# Editing a minibinder against Fas apoptotic inhibitory molecule 1

The target is Fas apoptotic inhibitory molecule 1.

Target sequence: MKIAAIWDVILSDGVHKIEFEHGTTSGKRVVYVDGKEVIRKEWMFPLVGKETFCVGAAKNKAIIRILSGKGCGFSYTLEIDGKSFRKFVENRSKTTNTWVLHLDDKDFRIVLEKPTMDVWCNGKIVESVGEFVDDGTETHFSVGNHGCYIKAVSSGKKREGIIHTLIVDNREIPELTQ

Starting binder: MEGMTFEELAAALRRLGEEHAKDPKSPEGRKAHRLAQIAYHQMQLQDPERAQREMREVRARYLPGQ

Predicted structure:
């Protein structure tokens, strides 16, 4: 097994591992997503090119590009939803909030996607109901039998934006910084 | 809402707050609230202090009582 490139892609439904195998003589190309083979080509005449596939529950479009490097080597890039991997990661850090919590002996990952106000819980979008409050909004949903809400309030500070706070059973859950 | 000015977003926020208030639990009211939240986020990107004041005004005007 010759893994030429590996990417960890953080999406709202979870973290996905993309592994790419490339035969620099045979033109072999294999793509694994979360350990599952999604593309296999045992032999390709062109040693450079691209492979297109989907990743995650939202079926984000991924493109791996094989480029000629210096000398006899190759370089490999990943594009997600039309953005370079670097730009995709930067955009997610600005547009989502993530929380992890442990309830009833289970782990839960909650993601807020701010452009749509969709809330994800363990890989699925959950039904939520909005409420206006004194200085912002609340987005209410359930995790198991627990009432939860995300309170959104402007910080009043130009650099910090709107502060999103997850509250579960009247306790504030710290945001996952990543 | 991409590309809207702050003033356009603030006007949208007020209209959506009014629409939400008509029947907050209806599909239309819930959609209005979601769009209001989206407008609020865009306003925050442009001017956080004004966004905060505008949200307080929407609450007071279209959702009286606490």
């Amino acid at each position: 097994m010759k893994i030429a490139a590996i990417w960890d892609v953080i999406l709202s439904d979870g973290v996905h591992k993309i592994e790419f195998e490339h035969g620099t003589t045979s033109g072999k190309r294999v793509v694994y997503v979360d350990g599952k083979e999604v593309i296999r080509k045992e032999w390709m005449f062109p040693l450079v090119g691209k492979e297109t596939f989907c990743v995650g529950a939202a079926k984000n479009k991924a493109i791996i590009r094989i480029l000629s490097g210096k000398g006899c080597g190759f370089s490999y890039t990943l594009e997600i939803d039309g953005k370079s991997f670097r730009k995709f990661v930067e955009n997610r850090s600005k547009t989502t909030n993530t929380w992890v919590l442990h309830l009833d002996d289970k782990d839960f990952r909650i993601v807020l996607e701010k452009p749509t106000m969709d809330v994800w819980c363990n890989g699925k979008i959950v039904e939520s109901v909005g409420e206006f409050v004194d200085d912002g909004t609340e987005t209410h949903f359930s995790v198991g039998n627990h009432g939860c809400y995300i309170k959104a309030v402007s910080s009043g500070k130009k650099r910090e934006g709107i502060i999103h706070t997850l509250i579960v059973d009247n306790r504030e859950i710290p945001e996952l910084t990543q | 809402m991409e590309g809207m000015t702050f003033e356009e977003l603030a006007a949208a926020l007020r209209r959506l707050g009014e629409e939400h208030a008509k029947d907050p639990k209806s599909p239309e009211g819930r959609k209005a609230h979601r769009l209001a939240q989206i407008a609020y986020h865009q306003m925050q990107l442009q001017d956080p202090e004004r966004a905060q004041r505008e949200m307080r005004e929407v609450r007071a005007r279209y959702l009286p009582g606490q």

All structures and effects on binding are computed, and none has been tested experimentally.

## R59→E

R59, in the binder's third helix, rests against the target's F132 and V133. The model says R59→E strengthens the interface, so this variant replaces the start as the baseline. E59 only grazes F132, but the binder's I38, L45 and Q52 gain contacts with the target's M117, G161 and D134, respectively. The benefit may come from a shift in how the binder sits.

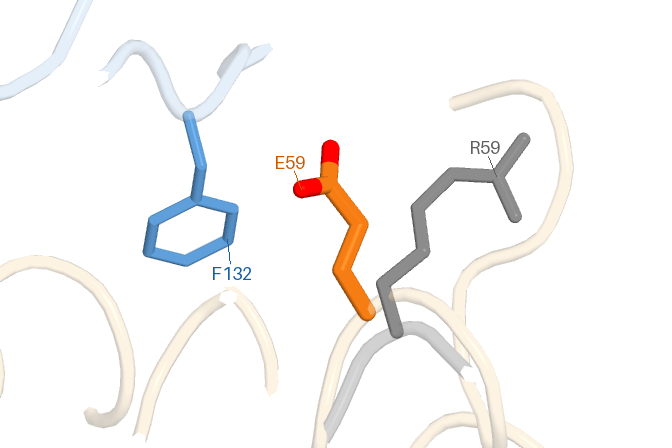
R59→E near the target's F132, with the old binder overlaid on the new pose, the old side chain gray, the new one orange and target residues blue. Throughout, dashed lines are the polar contacts of just the one model drawn; the discussion ignores those that don't recur across predictions.

## A36→Y

A36, in the binder's second helix, now just brushes the target's F132. If we introduce A36→Y, we expect much looser binding, so the baseline stays. The model cannot place this variant reliably, leaving no contacts to interpret; a large, rigid ring may simply not fit.

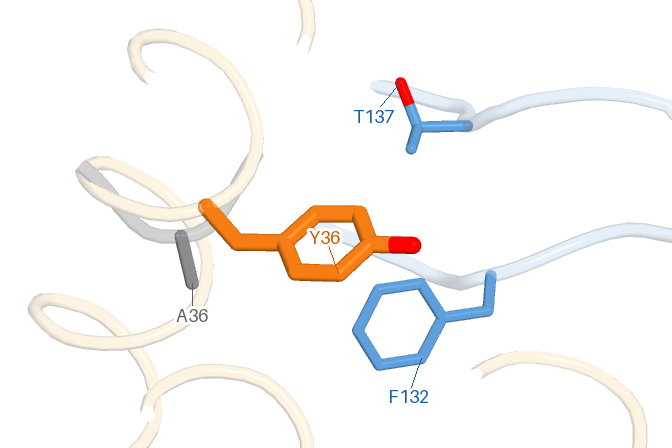
A36→Y with the target's F132 and T137.

## H41→L

H41, also in the second helix, hydrogen-bonds to the target's T137 and touches A152 and I162. The predicted outcome of H41→L is a far more stable complex, and the edit is kept. Leucine contacts the same residues and adds the target's G136. A nonpolar side chain probably suits this largely hydrophobic patch, enough to outweigh losing hydrogen bonds from both H41 and the binder's Q37.

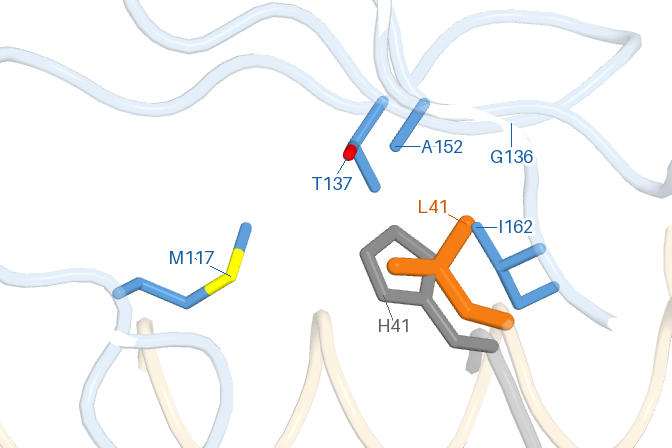
H41→L with the target's G136, T137, A152 and I162.

## L13→V + Y40→H

L13, in the first helix, has no lasting target contact. Y40, in the second, lies against the target's F132 and G136 and hydrogen-bonds to the backbone of V133 and D134. The complex bearing both edits is predicted to be far looser than the baseline, and neither is kept. V13 stays off the target, while H40 retains only F132. Losing tyrosine's reach is a plausible cause, though the edits are not separated.

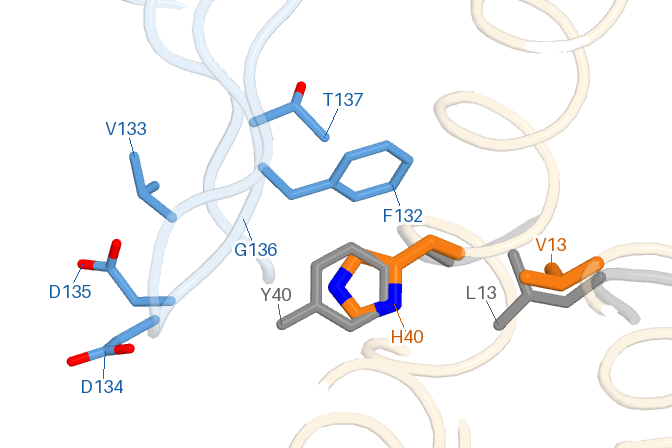
Y40→H + L13→V with the target's F132 through T137.

## L13→I

The binder's L13 sits outside the interface. With L13→I, computed affinity roughly matches the baseline, which stays. Isoleucine likewise makes no steady target contact, and a new touch between the binder's E59 and the target's F132 brings no evident benefit.

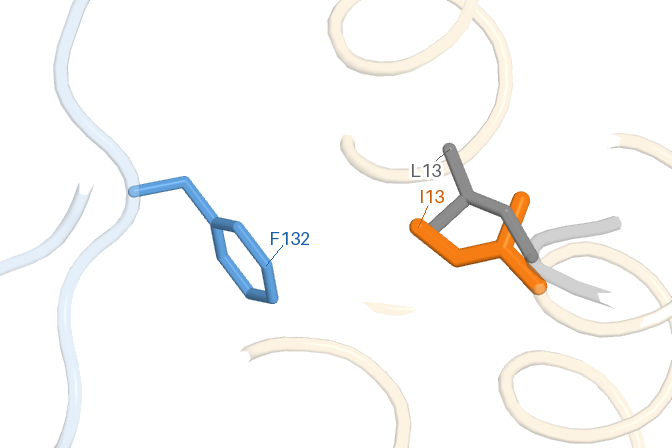
L13→I, with the target's F132 shown.

## Q37→T + L45→V

In the second helix, Q37 touches the target's G130, F132 and T137, while L45 meets its S154, G161 and I162. The model says the pair greatly weakens the interface, so both are dropped. T37 reaches only F132, and V45 only I162. Both replacements seem too short, but either could account for most of the loss.

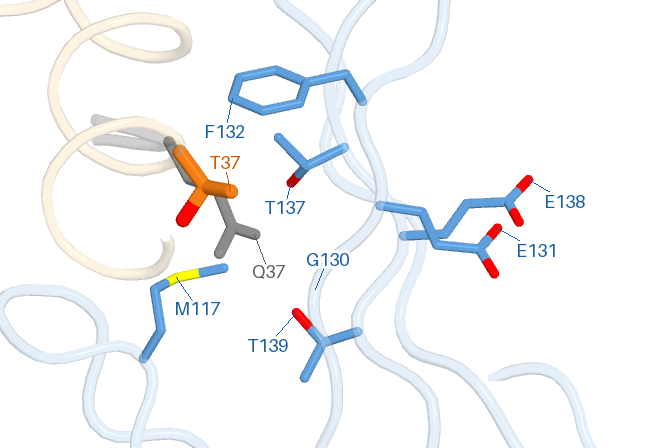
Q37→T with target residues including G130, F132, T137 and T139.

## Q52→N

Q52, in the third helix, touches the target's D134 and hydrogen-bonds to its backbone. If we introduce Q52→N, predicted binding holds about steady, and Q52 stays. Asparagine keeps the backbone bond and trades the packing for a bond to the D134 side chain, suggesting that either amide serves.

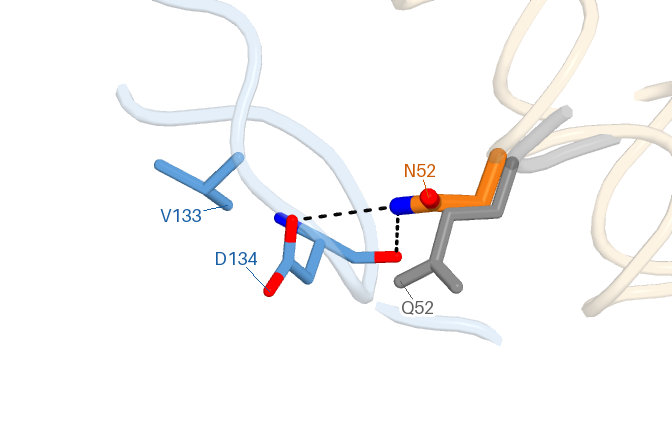
Q52→N with the target's V133 and D134.

## A36→M + Q44→L

A36 scarcely reaches the target's F132; Q44, further along the second helix, touches the target's D135 and hydrogen-bonds to the D134 backbone. The modeled outcome is a more stable complex, and both edits join the baseline. M36 settles against F132, while L44 gives up the hydrogen bond and lies against D135 and the target's S154. The binder's Q37 also regains a bond to the target's T139. Added packing may explain the gain, but neither edit can be credited alone.

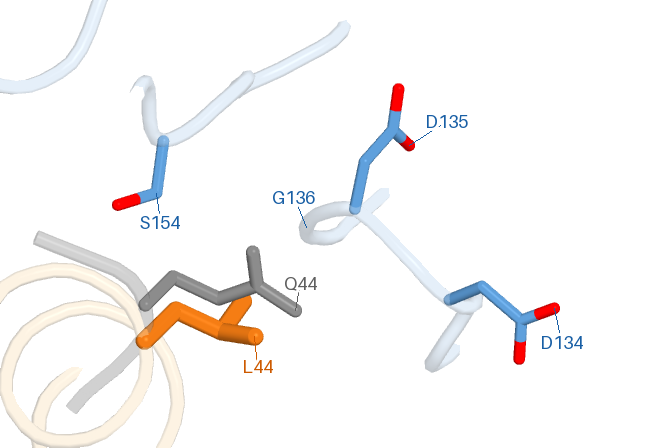
Q44→L with the target's D134, D135, G136 and S154.

## L41→I

The binder's L41 covers the target's G136, T137, A152 and I162. The complex bearing L41→I is predicted to be looser, so leucine stays. Isoleucine touches the same residues, but the binder's I38 loses the target's P115, and its L44 loses S154. Branching closer to the backbone may nudge these neighbors out of place.

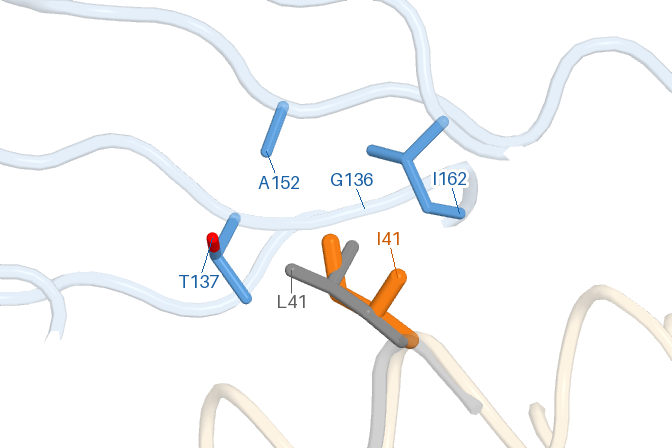
L41→I with the target's G136, T137, A152 and I162.

## R30→K

R30, early in the second helix, forms a salt bridge with the target's E127. With R30→K, predicted affinity is about level with the baseline, and the edit is set aside. Lysine preserves the bridge, so either positive side chain appears adequate.

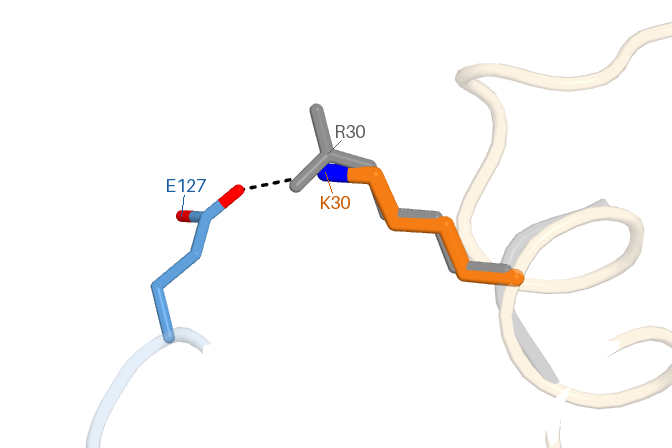
R30→K with the target's E127.

## R34→V

R34, a helical turn later, forms a salt bridge with the target's D118, touches M117 and hydrogen-bonds to the T116 backbone. The model says R34→V leaves the interface about as strong, and R34 stays. Valine rests against T116 and M117, while the salt bridges from binder positions 30 and 34 disappear. They may contribute little, as is common when water competes for charged groups.

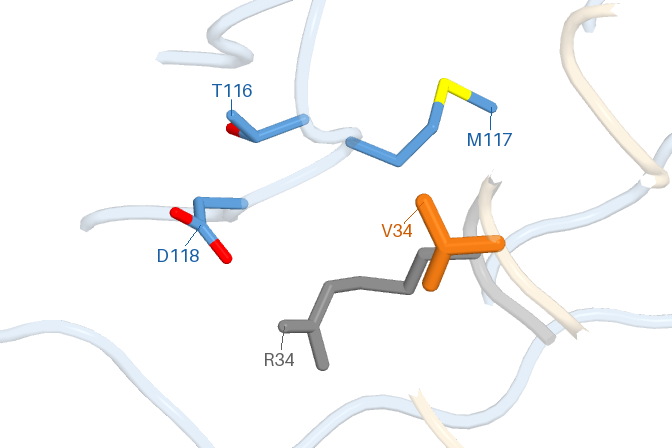
R34→V with the target's T116, M117 and D118.

## L41→F

The baseline's L41 spans the target's G136, T137, A152 and I162. If we introduce L41→F, we expect far looser binding, so the edit is dropped. Phenylalanine keeps only A152 and I162. The binder's Q37 loses its bond to the target's T139, and its I38 parts from P115 and T116. The ring is probably too bulky to let the helix seat closely: shape seems to matter as well as hydrophobicity.

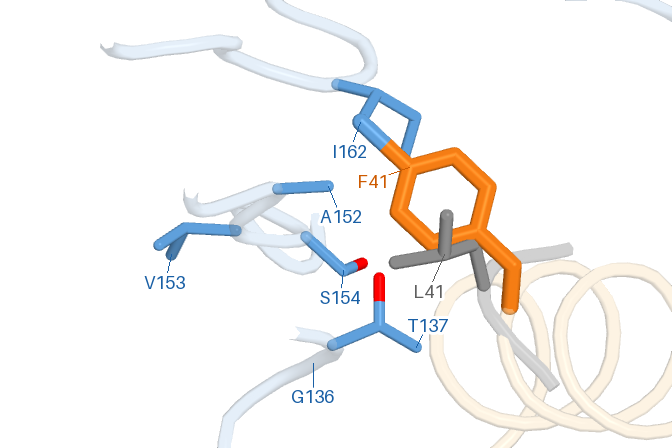
L41→F with target residues including G136, T137, A152 and I162.

## L45→Q

The binder's L45 touches the target's G161 and I162, and its backbone hydrogen-bonds to the target's S154. The computed outcome of L45→Q is essentially unchanged stability, so the baseline stands. Glutamine loses G161 but keeps I162 and the backbone bond. A polar side chain with enough reach apparently can substitute here.

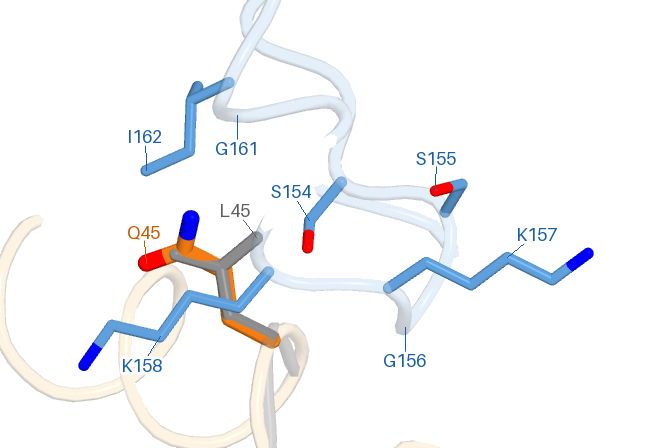
L45→Q with target residues including S154, G161 and I162.

## H33→F

H33, in the second helix, lies against the target's G130 and F132. The complex bearing H33→F is predicted to be about as tight as the baseline, and H33 stays. Phenylalanine makes the same contacts, suggesting that a flat ring suffices without histidine's nitrogens.

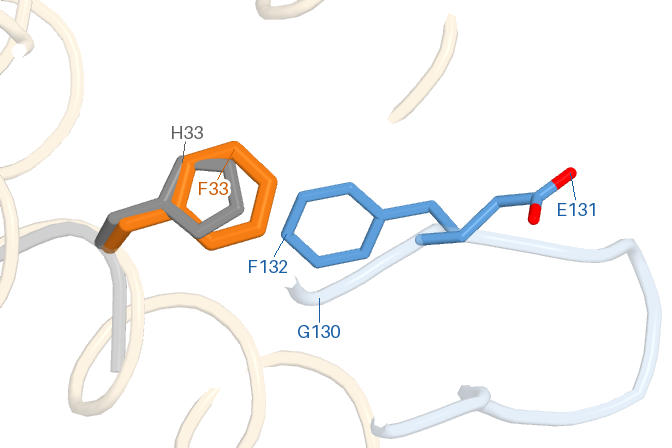
H33→F with the target's G130, E131 and F132.

## I38→V

I38, midway along the second helix, touches the target's P115, T116 and M117. With I38→V, predicted affinity increases, making this the new baseline. Valine keeps T116 and M117 but loses P115, and the binder's R34 loses its bond to the T116 backbone. These contacts do not explain the gain, though a smaller side chain might relieve crowding.

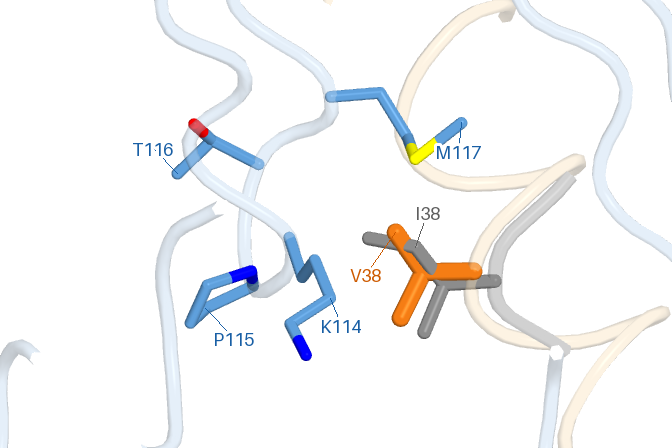
I38→V with the target's K114 through M117.

## M36→V

The binder's M36 leans on the target's F132. The model says M36→V leaves interface strength about the same, so methionine stays. Valine still reaches F132, and the binder's E59 now meets that ring too. A modest nonpolar side chain seems sufficient.

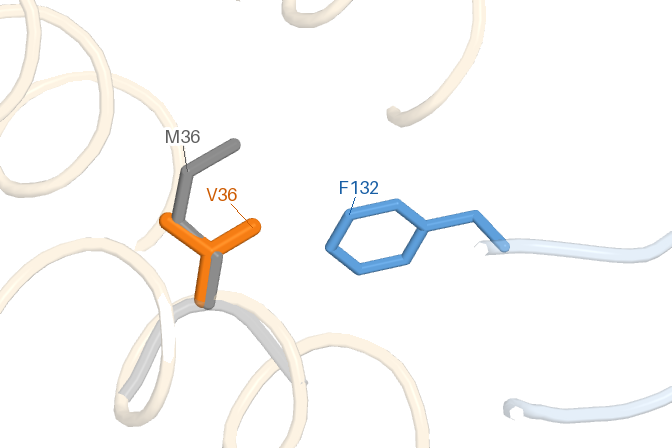
M36→V with the target's F132.

## L44→H

The binder's L44 sits against the target's D135 and S154. If we introduce L44→H, we expect little change in binding, and leucine stays. Histidine keeps those contacts and adds hydrogen bonds to the target's S154 and D134 backbone. The new bonds may only repay the cost of removing water from the polar groups.

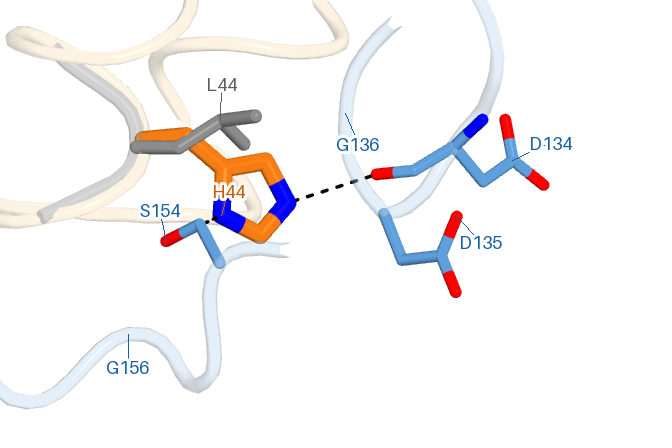
L44→H with target residues including D134, D135 and S154.

## A36→M + I38→V + H41→L + Q44→L + R59→E

The best design overall carries these edits and is predicted to bind far better than the start.

Final binder: MEGMTFEELAAALRRLGEEHAKDPKSPEGRKAHRLMQVAYLQMLLQDPERAQREMREVEARYLPGQ

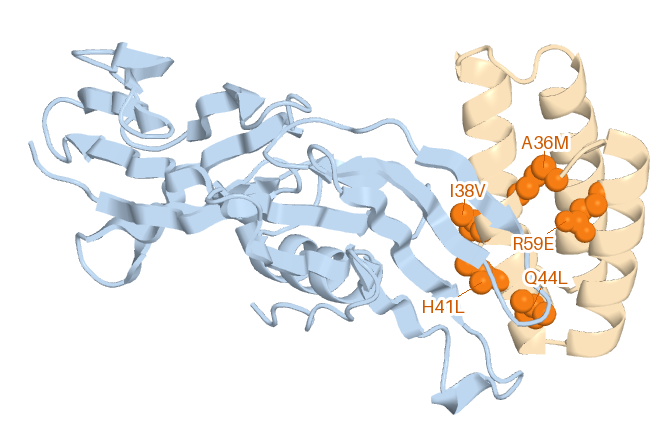
The final complex, with the target pale blue, the binder pale orange and side chains that differ from the start as orange spheres.

## What this target wants from a binder

The predictions favor a closely fitted second helix. The clearest preference is leucine at binder position 41, against the target's G136, T137, A152 and I162. They also favor valine over isoleucine at 38, beside the target's T116 and M117, and glutamate over arginine at 59 in the third helix.

Around the target's F132, the model accepts methionine or valine at binder position 36 and histidine or phenylalanine at 33. The binder's Q37 and Y40 combine packing with hydrogen bonds and look worth preserving, although that evidence comes from paired edits.

Other binder positions are more forgiving: arginine or lysine at 30, arginine or valine at 34, leucine or histidine at 44, leucine or glutamine at 45, and either amide at 52. Extra hydrogen bonds or salt bridges alone do not guarantee better predicted binding.

The predictions argue against tyrosine at 36, against histidine, isoleucine or phenylalanine at 41, and against the pairs Q37→T + L45→V and L13→V + Y40→H.